# Designing a minibinder for the FaeA-like protein of Serratia marcescens

The target is the FaeA-like protein from *Serratia marcescens*.

Target sequence: MALREMHSALVELSHNEKRKVEGEKQETWPGTRELAEQCDVDIYRARALLLKLVEQKLARKSEKRFHKSLRWLAINTRN

Starting minibinder: NELSEEEQDRLFDEAFAEARRQKSSVSARERRELREIMASFGFTPDPSLSPREKAKRLFRLMPEQDPEATPEDSIRYAAKVIVFLQ

Co-folded model of the target and the binder:
């Protein structure tokens, strides 16, 4: 339940900013705080859920922190 | 860097007291979620350590996930994890 909700939030935030066209701009990807707020969970729970999405190949994690935060992007499963 | 050892100790005392007051209301689902959070940091608690020392070690493993998060918030969270999972 919570994992599906986090995935939906990530897809929504990823879609609205056209990040896949400029995929090398990881600093513009949604941060953990944004996703935590949208899902109404603390940032540590959000991080754990996002790592699970990465493990399931539904999300990408940024290679480094931007503004001291990891960034996340939904993987488009229809392509 | 921002908190002295004395300030950290005081905050841990307060955080443990608060977590113990809240423990009776924690659900099995919340405990499972906290185990997942602890595991995401690579933390395996040493059973020979006191709850205080376990919490201090967890606190040191919790990288700042949000530059606006304070060390006080991290201390409270670490104490909660240790107390709720006892």
């Amino acid at each position: 339940m919570a994992l599906r909700e986090m995935h939906s939030a990530l897809v929504e935030l990823s879609h609205n900013e056209k990040r896949k066209v400029e995929g090398e701009k990881q600093e513009t990807w949604p941060g953990t705080r944004e996703l935590a707020e949208q899902c109404d969970v603390d940032i540590y729970r959000a991080r754990a859920l996002l790592l699970k999405l990465v493990e399931q190949k539904l999300a990408r994690k940024s290679e480094k922190r931007f503004h001291k935060s990891l960034r996340w992007l939904a993987i488009n499963t229809r392509n | 860097n921002e908190l002295s050892e004395e300030e950290q100790d005081r905050l841990f005392d307060e955080a443990f007291a608060e977590a113990r007051r809240q423990k009776s209301s924690v659900s099995a689902r919340e405990r499972r979620e906290l185990r997942e959070i602890m595991a995401s940091f690579g933390f395996t608690p040493d059973p020979s350590l006191s709850p205080r020392e376990k919490a201090k070690r967890l606190f040191r493993l919790m990288p700042e996930q949000d530059p606006e998060a304070t060390p006080e918030d991290s201390i409270r969270y670490a104490a909660k994890v240790i107390v709720f999972l006892q």

Every structure here is a prediction, and every verdict on binding is computed from those structures rather than measured.

## Around the target's Y44

What happens when the binder takes F41V and Y77R together? In the starting design, our reference, F41 on helix 2 lies against the target's Y44 and R47, while Y77 on helix 4 rests on target D42 and Y44 and hydrogen-bonds to D42. The predicted effect is negative. The mutant cannot be placed reliably on the target, so its contacts are unknown. Removing both aromatic rings probably deprives Y44 of support, though neither substitution can be blamed individually.

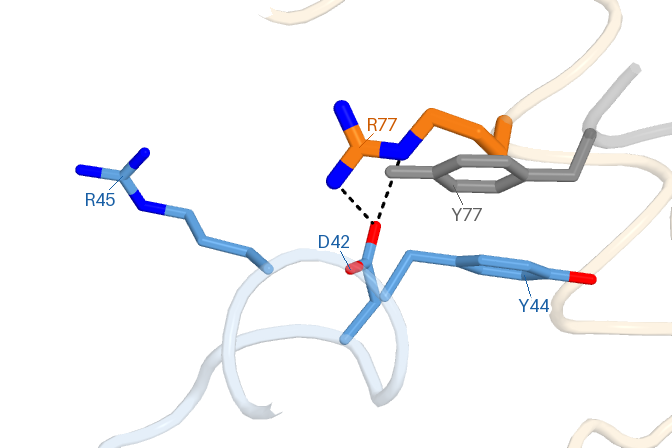
Y77R near target D42, Y44 and R45, with the old side chain in gray, the new one in orange and target residues in blue. Only one of the repeated predictions is pictured each time, with dashes for its possible hydrogen bonds; only those that persist from model to model count as bonds in the text.

How does the binder respond to M62L with P63S? M62, on helix 3, sits against target Y44, and P63 in the following loop only grazes target R65. Predicted affinity is essentially unchanged, and the reference stays. L62 still meets Y44, suggesting that another hydrophobic side chain of similar size can do the job, while S63 makes no lasting contact. Binder P67 trades target K68 for R65, and Y77 no longer leans on D42.

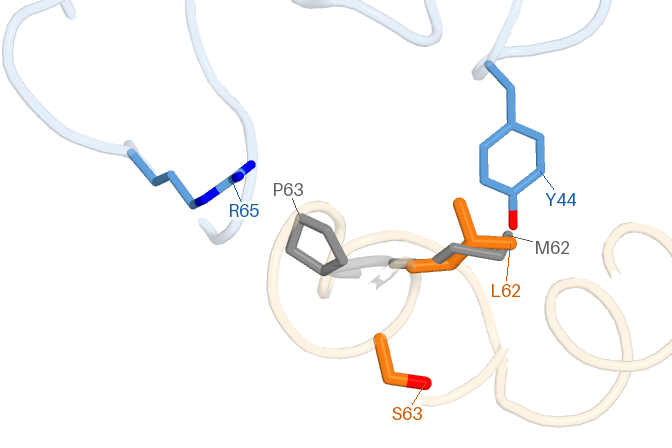
M62L and P63S with target Y44 and R65.

What about Y77W alone, swapping the tyrosine that touches target D42 and Y44 for another aromatic? Predicted affinity falls, and the model finds no dependable binding arrangement. Tryptophan is bulkier and lacks the hydroxyl that can bond to D42, so shape or hydrogen bonding may matter here beyond simply having a ring.

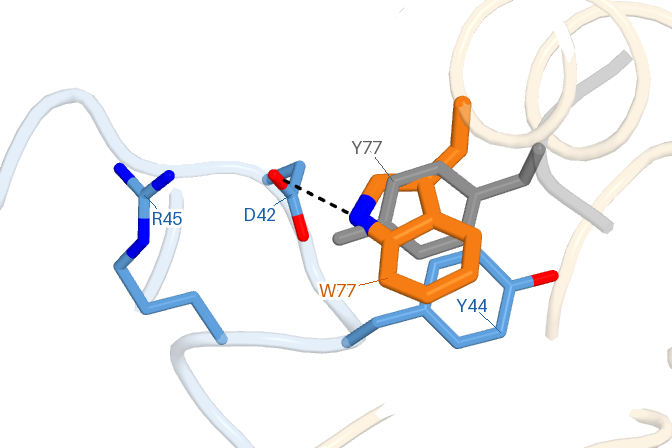
Y77W beside target D42, Y44 and R45.

Where does pairing E33Y with Y77V lead? E33, on binder helix 2, lies along target R45 and forms a salt bridge with it, and Y77 again starts against D42 and Y44. This mutant has a negative predicted effect, with too uncertain a placement to read contacts from. Losing the charge pair or the ring at 77 could each be responsible.

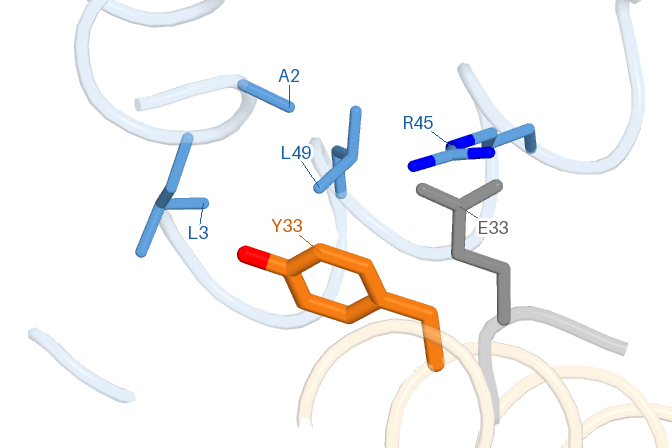
E33Y with target A2, L3, R45 and L49.

## Helices 2 and 3 and the loop facing R47

What does Q65R do? Q65, in the binder loop after helix 3, lies against target R47 and hydrogen-bonds to it. Predicted affinity drops, and no trustworthy complex emerges. Glutamine can accept a hydrogen bond from R47, whereas an arginine side chain cannot and brings a like charge close, a plausible source of the trouble.

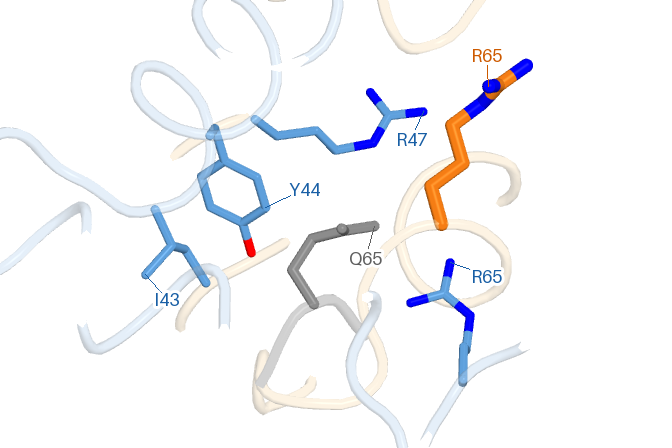
Q65R laid onto the earlier design's pose, with target I43, Y44, R47 and R65.

How much does one methylene group matter in I37V? I37, on binder helix 2, nestles against target Y44 and R45. Predicted affinity rises sharply, and this mutant becomes the reference. V37 touches the same residues, so the contacts alone do not explain the gain. Perhaps the smaller side chain, still branched and hydrophobic, lets the helix settle more comfortably.

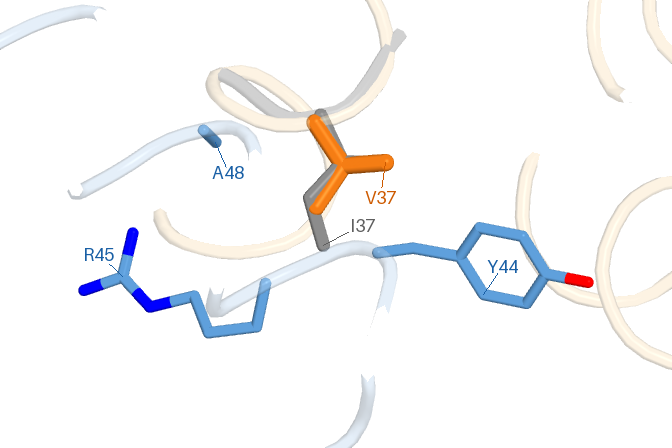
I37V with target Y44, R45 and A48.

What comes of adding L61V and D66L? L61, on binder helix 3, has no regular partner on the target, and loop residue D66 just skims target I43 and K68. The predicted effect is strongly positive, and both substitutions join I37V in the new reference.

V61 remains out of contact, but L66 now fits against target I43, Y44 and R47. The rest of the loop adjusts: the backbone of binder Q65 hydrogen-bonds to R47, P67 reaches target L70, and E68 bonds to target T32 while ceasing to lie against R33. Leucine probably suits the greasy surface formed by I43, the Y44 ring and the stem of R47 better than aspartate, which is costly to pull out of water. Still, the substitutions arrive together, so a contribution from L61V cannot be excluded.

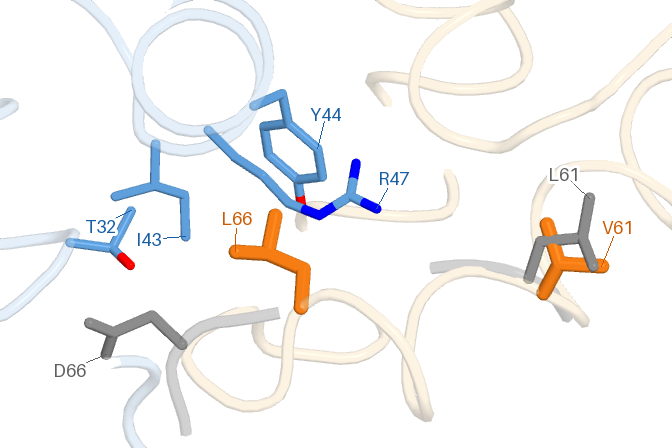
D66L and L61V with target T32, I43, Y44 and R47, the preceding binder laid onto the mutant's pose.

## The rim and the supporting helices

Does E2L register? E2 sits at the binder's N-terminus and does not engage the target. Predicted affinity holds level, so the reference is kept. L2 finds no partner either, and a hydrophobic group presumably has little to offer without a surface to cover.

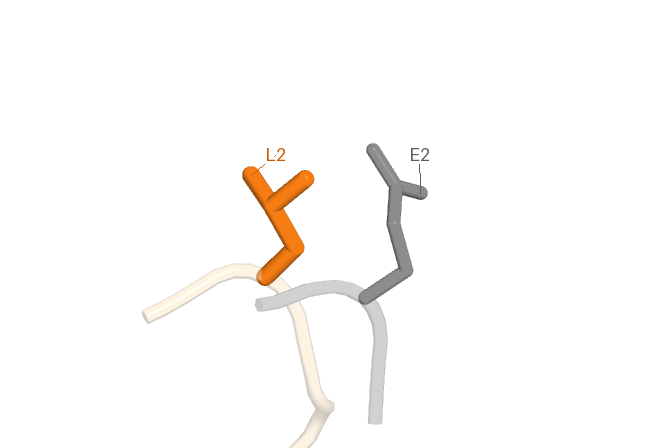
E2L, with no target residue close enough to draw.

And T70N, at a binder loop position that brushes target Y44? The predicted effect is neutral, and the substitution is not kept. N70 makes the same glancing contact, consistent with one small polar residue standing in for another. Nearby, binder E68 gains a backbone-to-backbone hydrogen bond with target K68 and touches target L70, without any evident benefit.

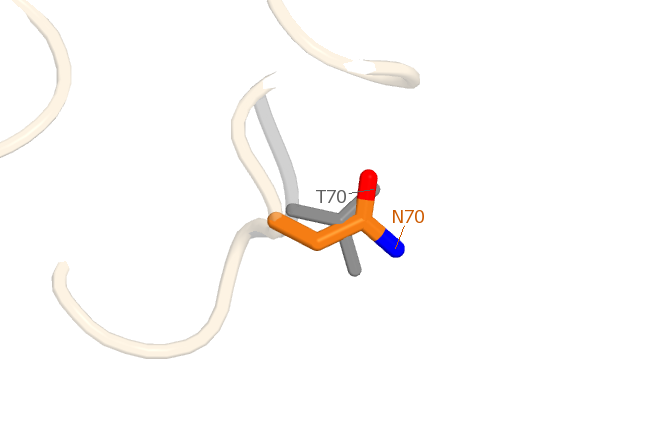
T70N, with no target residue within drawing range.

What if T70N comes with V26A? Binder V26 lies in a loop, clear of the target, while T70 has its light touch on Y44. Again, predicted affinity hardly moves, and the reference stands. A26 stays clear, N70 still skims Y44, and binder P67 loses contact with target S69. Since T70N alone is neutral too, V26A appears to be tolerated.

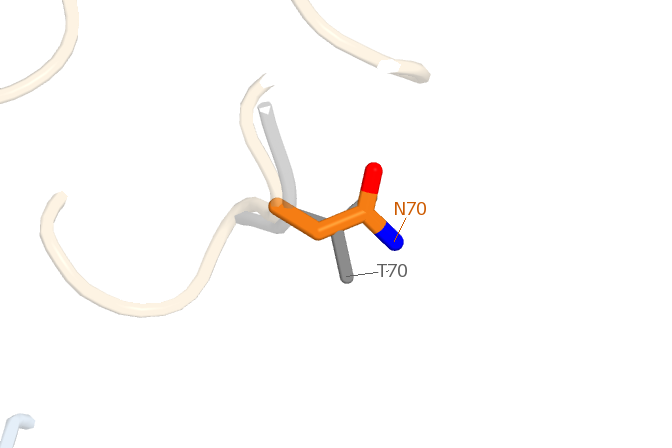
T70N in the double mutant, with no target residue near enough to show.

What follows from R76I, next door to Y77 on binder helix 4? R76 has no consistent contact with the target. The mutant matches the reference in predicted affinity and is set aside. I76 is equally unengaged, which suggests that sitting beside an interface residue does not make a position part of the interface.

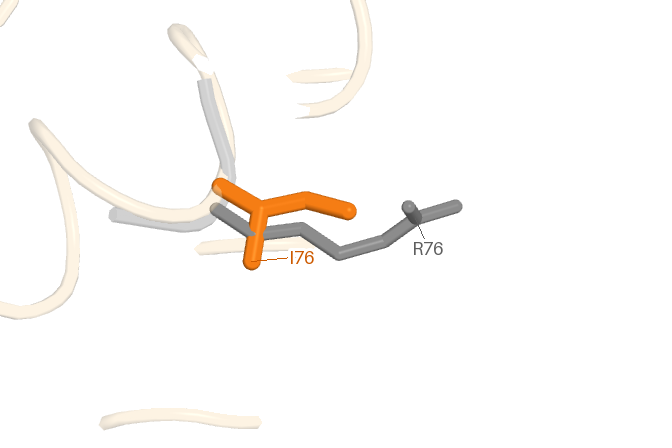
R76I, with no target residue close enough to appear.

How do S25G and V81T fare? Neither S25, on binder helix 1, nor V81, on helix 4, holds on to the target. Their combined predicted effect is negligible, leaving the reference in place. The new residues make no lasting contacts, though the binding loop shifts. The Q65 backbone bonds to target R65, P67 leaves target S69 and L70, and E68 loses its bond to the L70 backbone. These edge contacts seem able to rearrange at little cost.

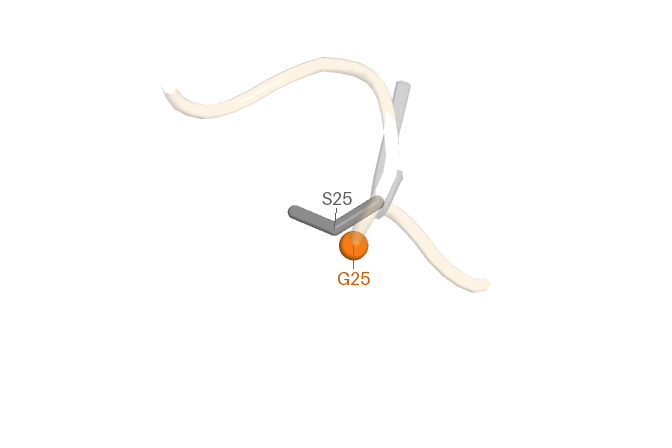
S25G, with no target residue in drawing distance.

What about F12A with A28S? F12, on binder helix 1, and A28, on helix 2, likewise lack a stable target partner. Here predicted affinity falls. Neither replacement engages the target, but contacts change elsewhere. Binder E36 stops resting on target K52, and P67 leaves S69 and L70. Meanwhile binder D73 forms a salt bridge with target R33 and touches Y44, and the Q65 backbone bonds to R65. Removing a large phenylalanine may loosen the binder's own core, although A28S could also contribute.

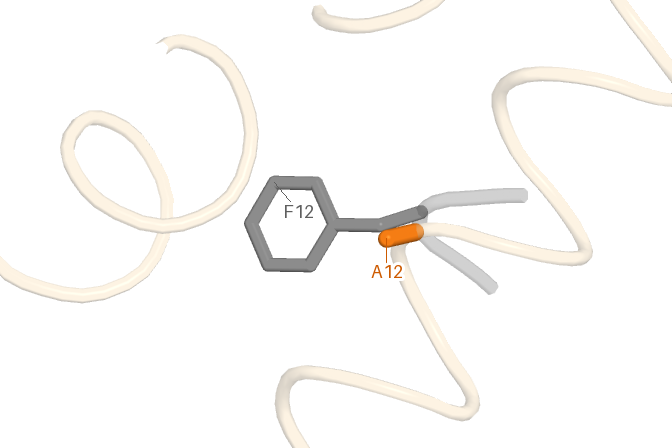
F12A, with no target residue close enough to include.

## Helix 2 and its neighbors

What happens with the polar pair V37T and Y77Q? In the reference, binder V37 touches target Y44 and R45, and Y77 lies against D42 and Y44. Predicted affinity falls steeply. Both new residues still reach Y44, but T37 loses R45, Q77 loses D42, and binder E36 no longer lies against target K52. Threonine has nearly valine's shape but replaces a methyl with a hydroxyl, and glutamine lacks tyrosine's broad ring. Either could make a poorer cover for this patch, and the mutant does not separate them.

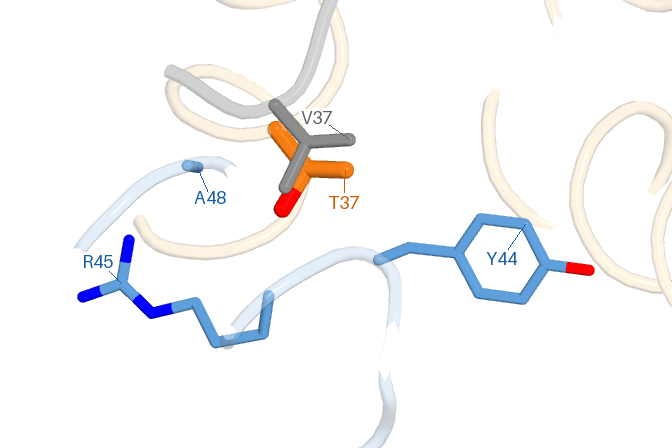
V37T with target Y44, R45 and A48.

How does E33Y behave alongside Q65E? Binder E33 now rests on target R45 without a salt bridge, and Q65 hydrogen-bonds to R47 through both backbone and side chain. The predicted effect is strongly negative. Y33 still lies on R45, while E65 keeps the backbone bond and forms a salt bridge with R47, so the contacts offer no obvious explanation. Taking a charged glutamate out of water may cost more than the bridge repays, or tyrosine may suit R45 poorly. Either way, a new salt bridge does not guarantee a predicted gain.

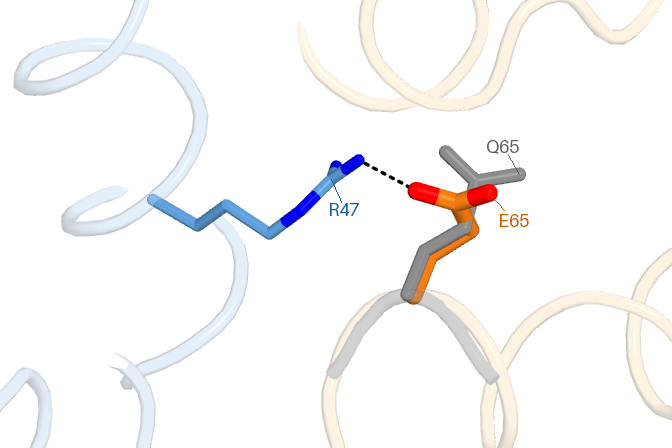
Q65E with target R47.

Does L49A make a difference? Binder L49 lies in the loop between helices 2 and 3, without a regular target contact. Predicted affinity stays about where it was, and the reference is retained. A49 is also out of contact, so the leucine's bulk appears unnecessary for this interface.

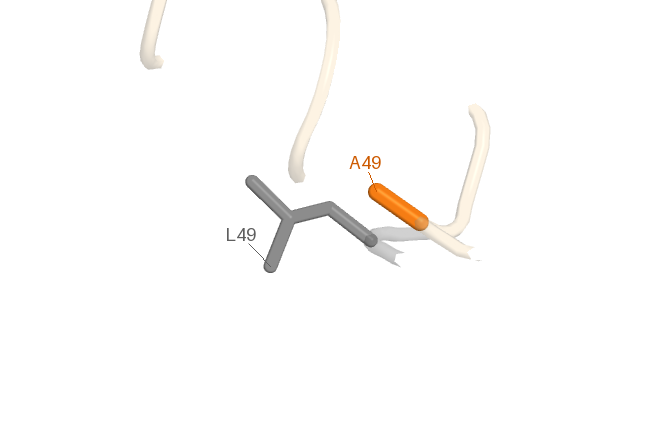
L49A, with no target residue near enough to draw.

## What the predictions favor

The best design carries I37V, L61V and D66L. Its predicted affinity is far above that of the starting design, and its interface is modelled with confidence.

Final sequence: NELSEEEQDRLFDEAFAEARRQKSSVSARERRELREVMASFGFTPDPSLSPREKAKRLFRVMPEQLPEATPEDSIRYAAKVIVFLQ

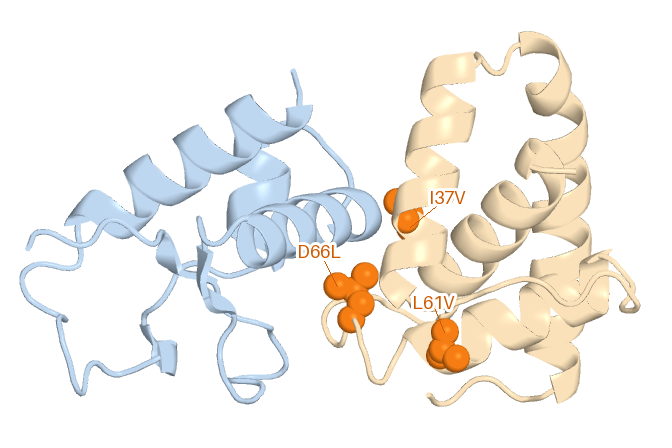
The whole final complex, with the target in pale blue, the binder in pale orange and side chains that differ from the start as orange spheres.

The predictions favor a close, largely hydrophobic fit around target Y44, supplied by binder V37, F41, M62, L66, A69 and Y77, with hydrogen bonds from S74. Position 37 does best with valine, small and nonpolar. Leucine at 66, in company with V61, covers the patch extending to target I43 and R47. Position 62 accepts methionine or, as tested alongside P63S, leucine. Tyrosine is the preferred residue at 77: every mutant replacing it loses predicted affinity, although only tryptophan is tested alone.

Around that center, the models favor neutral hydrogen-bond partners for target R47, namely binder S40 and Q65. Binder E33 lies along R45 and E36 pairs with K52, while P67 and E68 make more changeable contacts around the target's K68, S69 and L70.

The predictions argue against arginine at 65 and tryptophan at 77, and against the pairs F41V with Y77R, E33Y with Y77V, V37T with Y77Q, and E33Y with Q65E. Most substitutions away from the contact surface bring no predicted change, but the loss with F12A and A28S is a reason to treat the binder's supporting helices with care.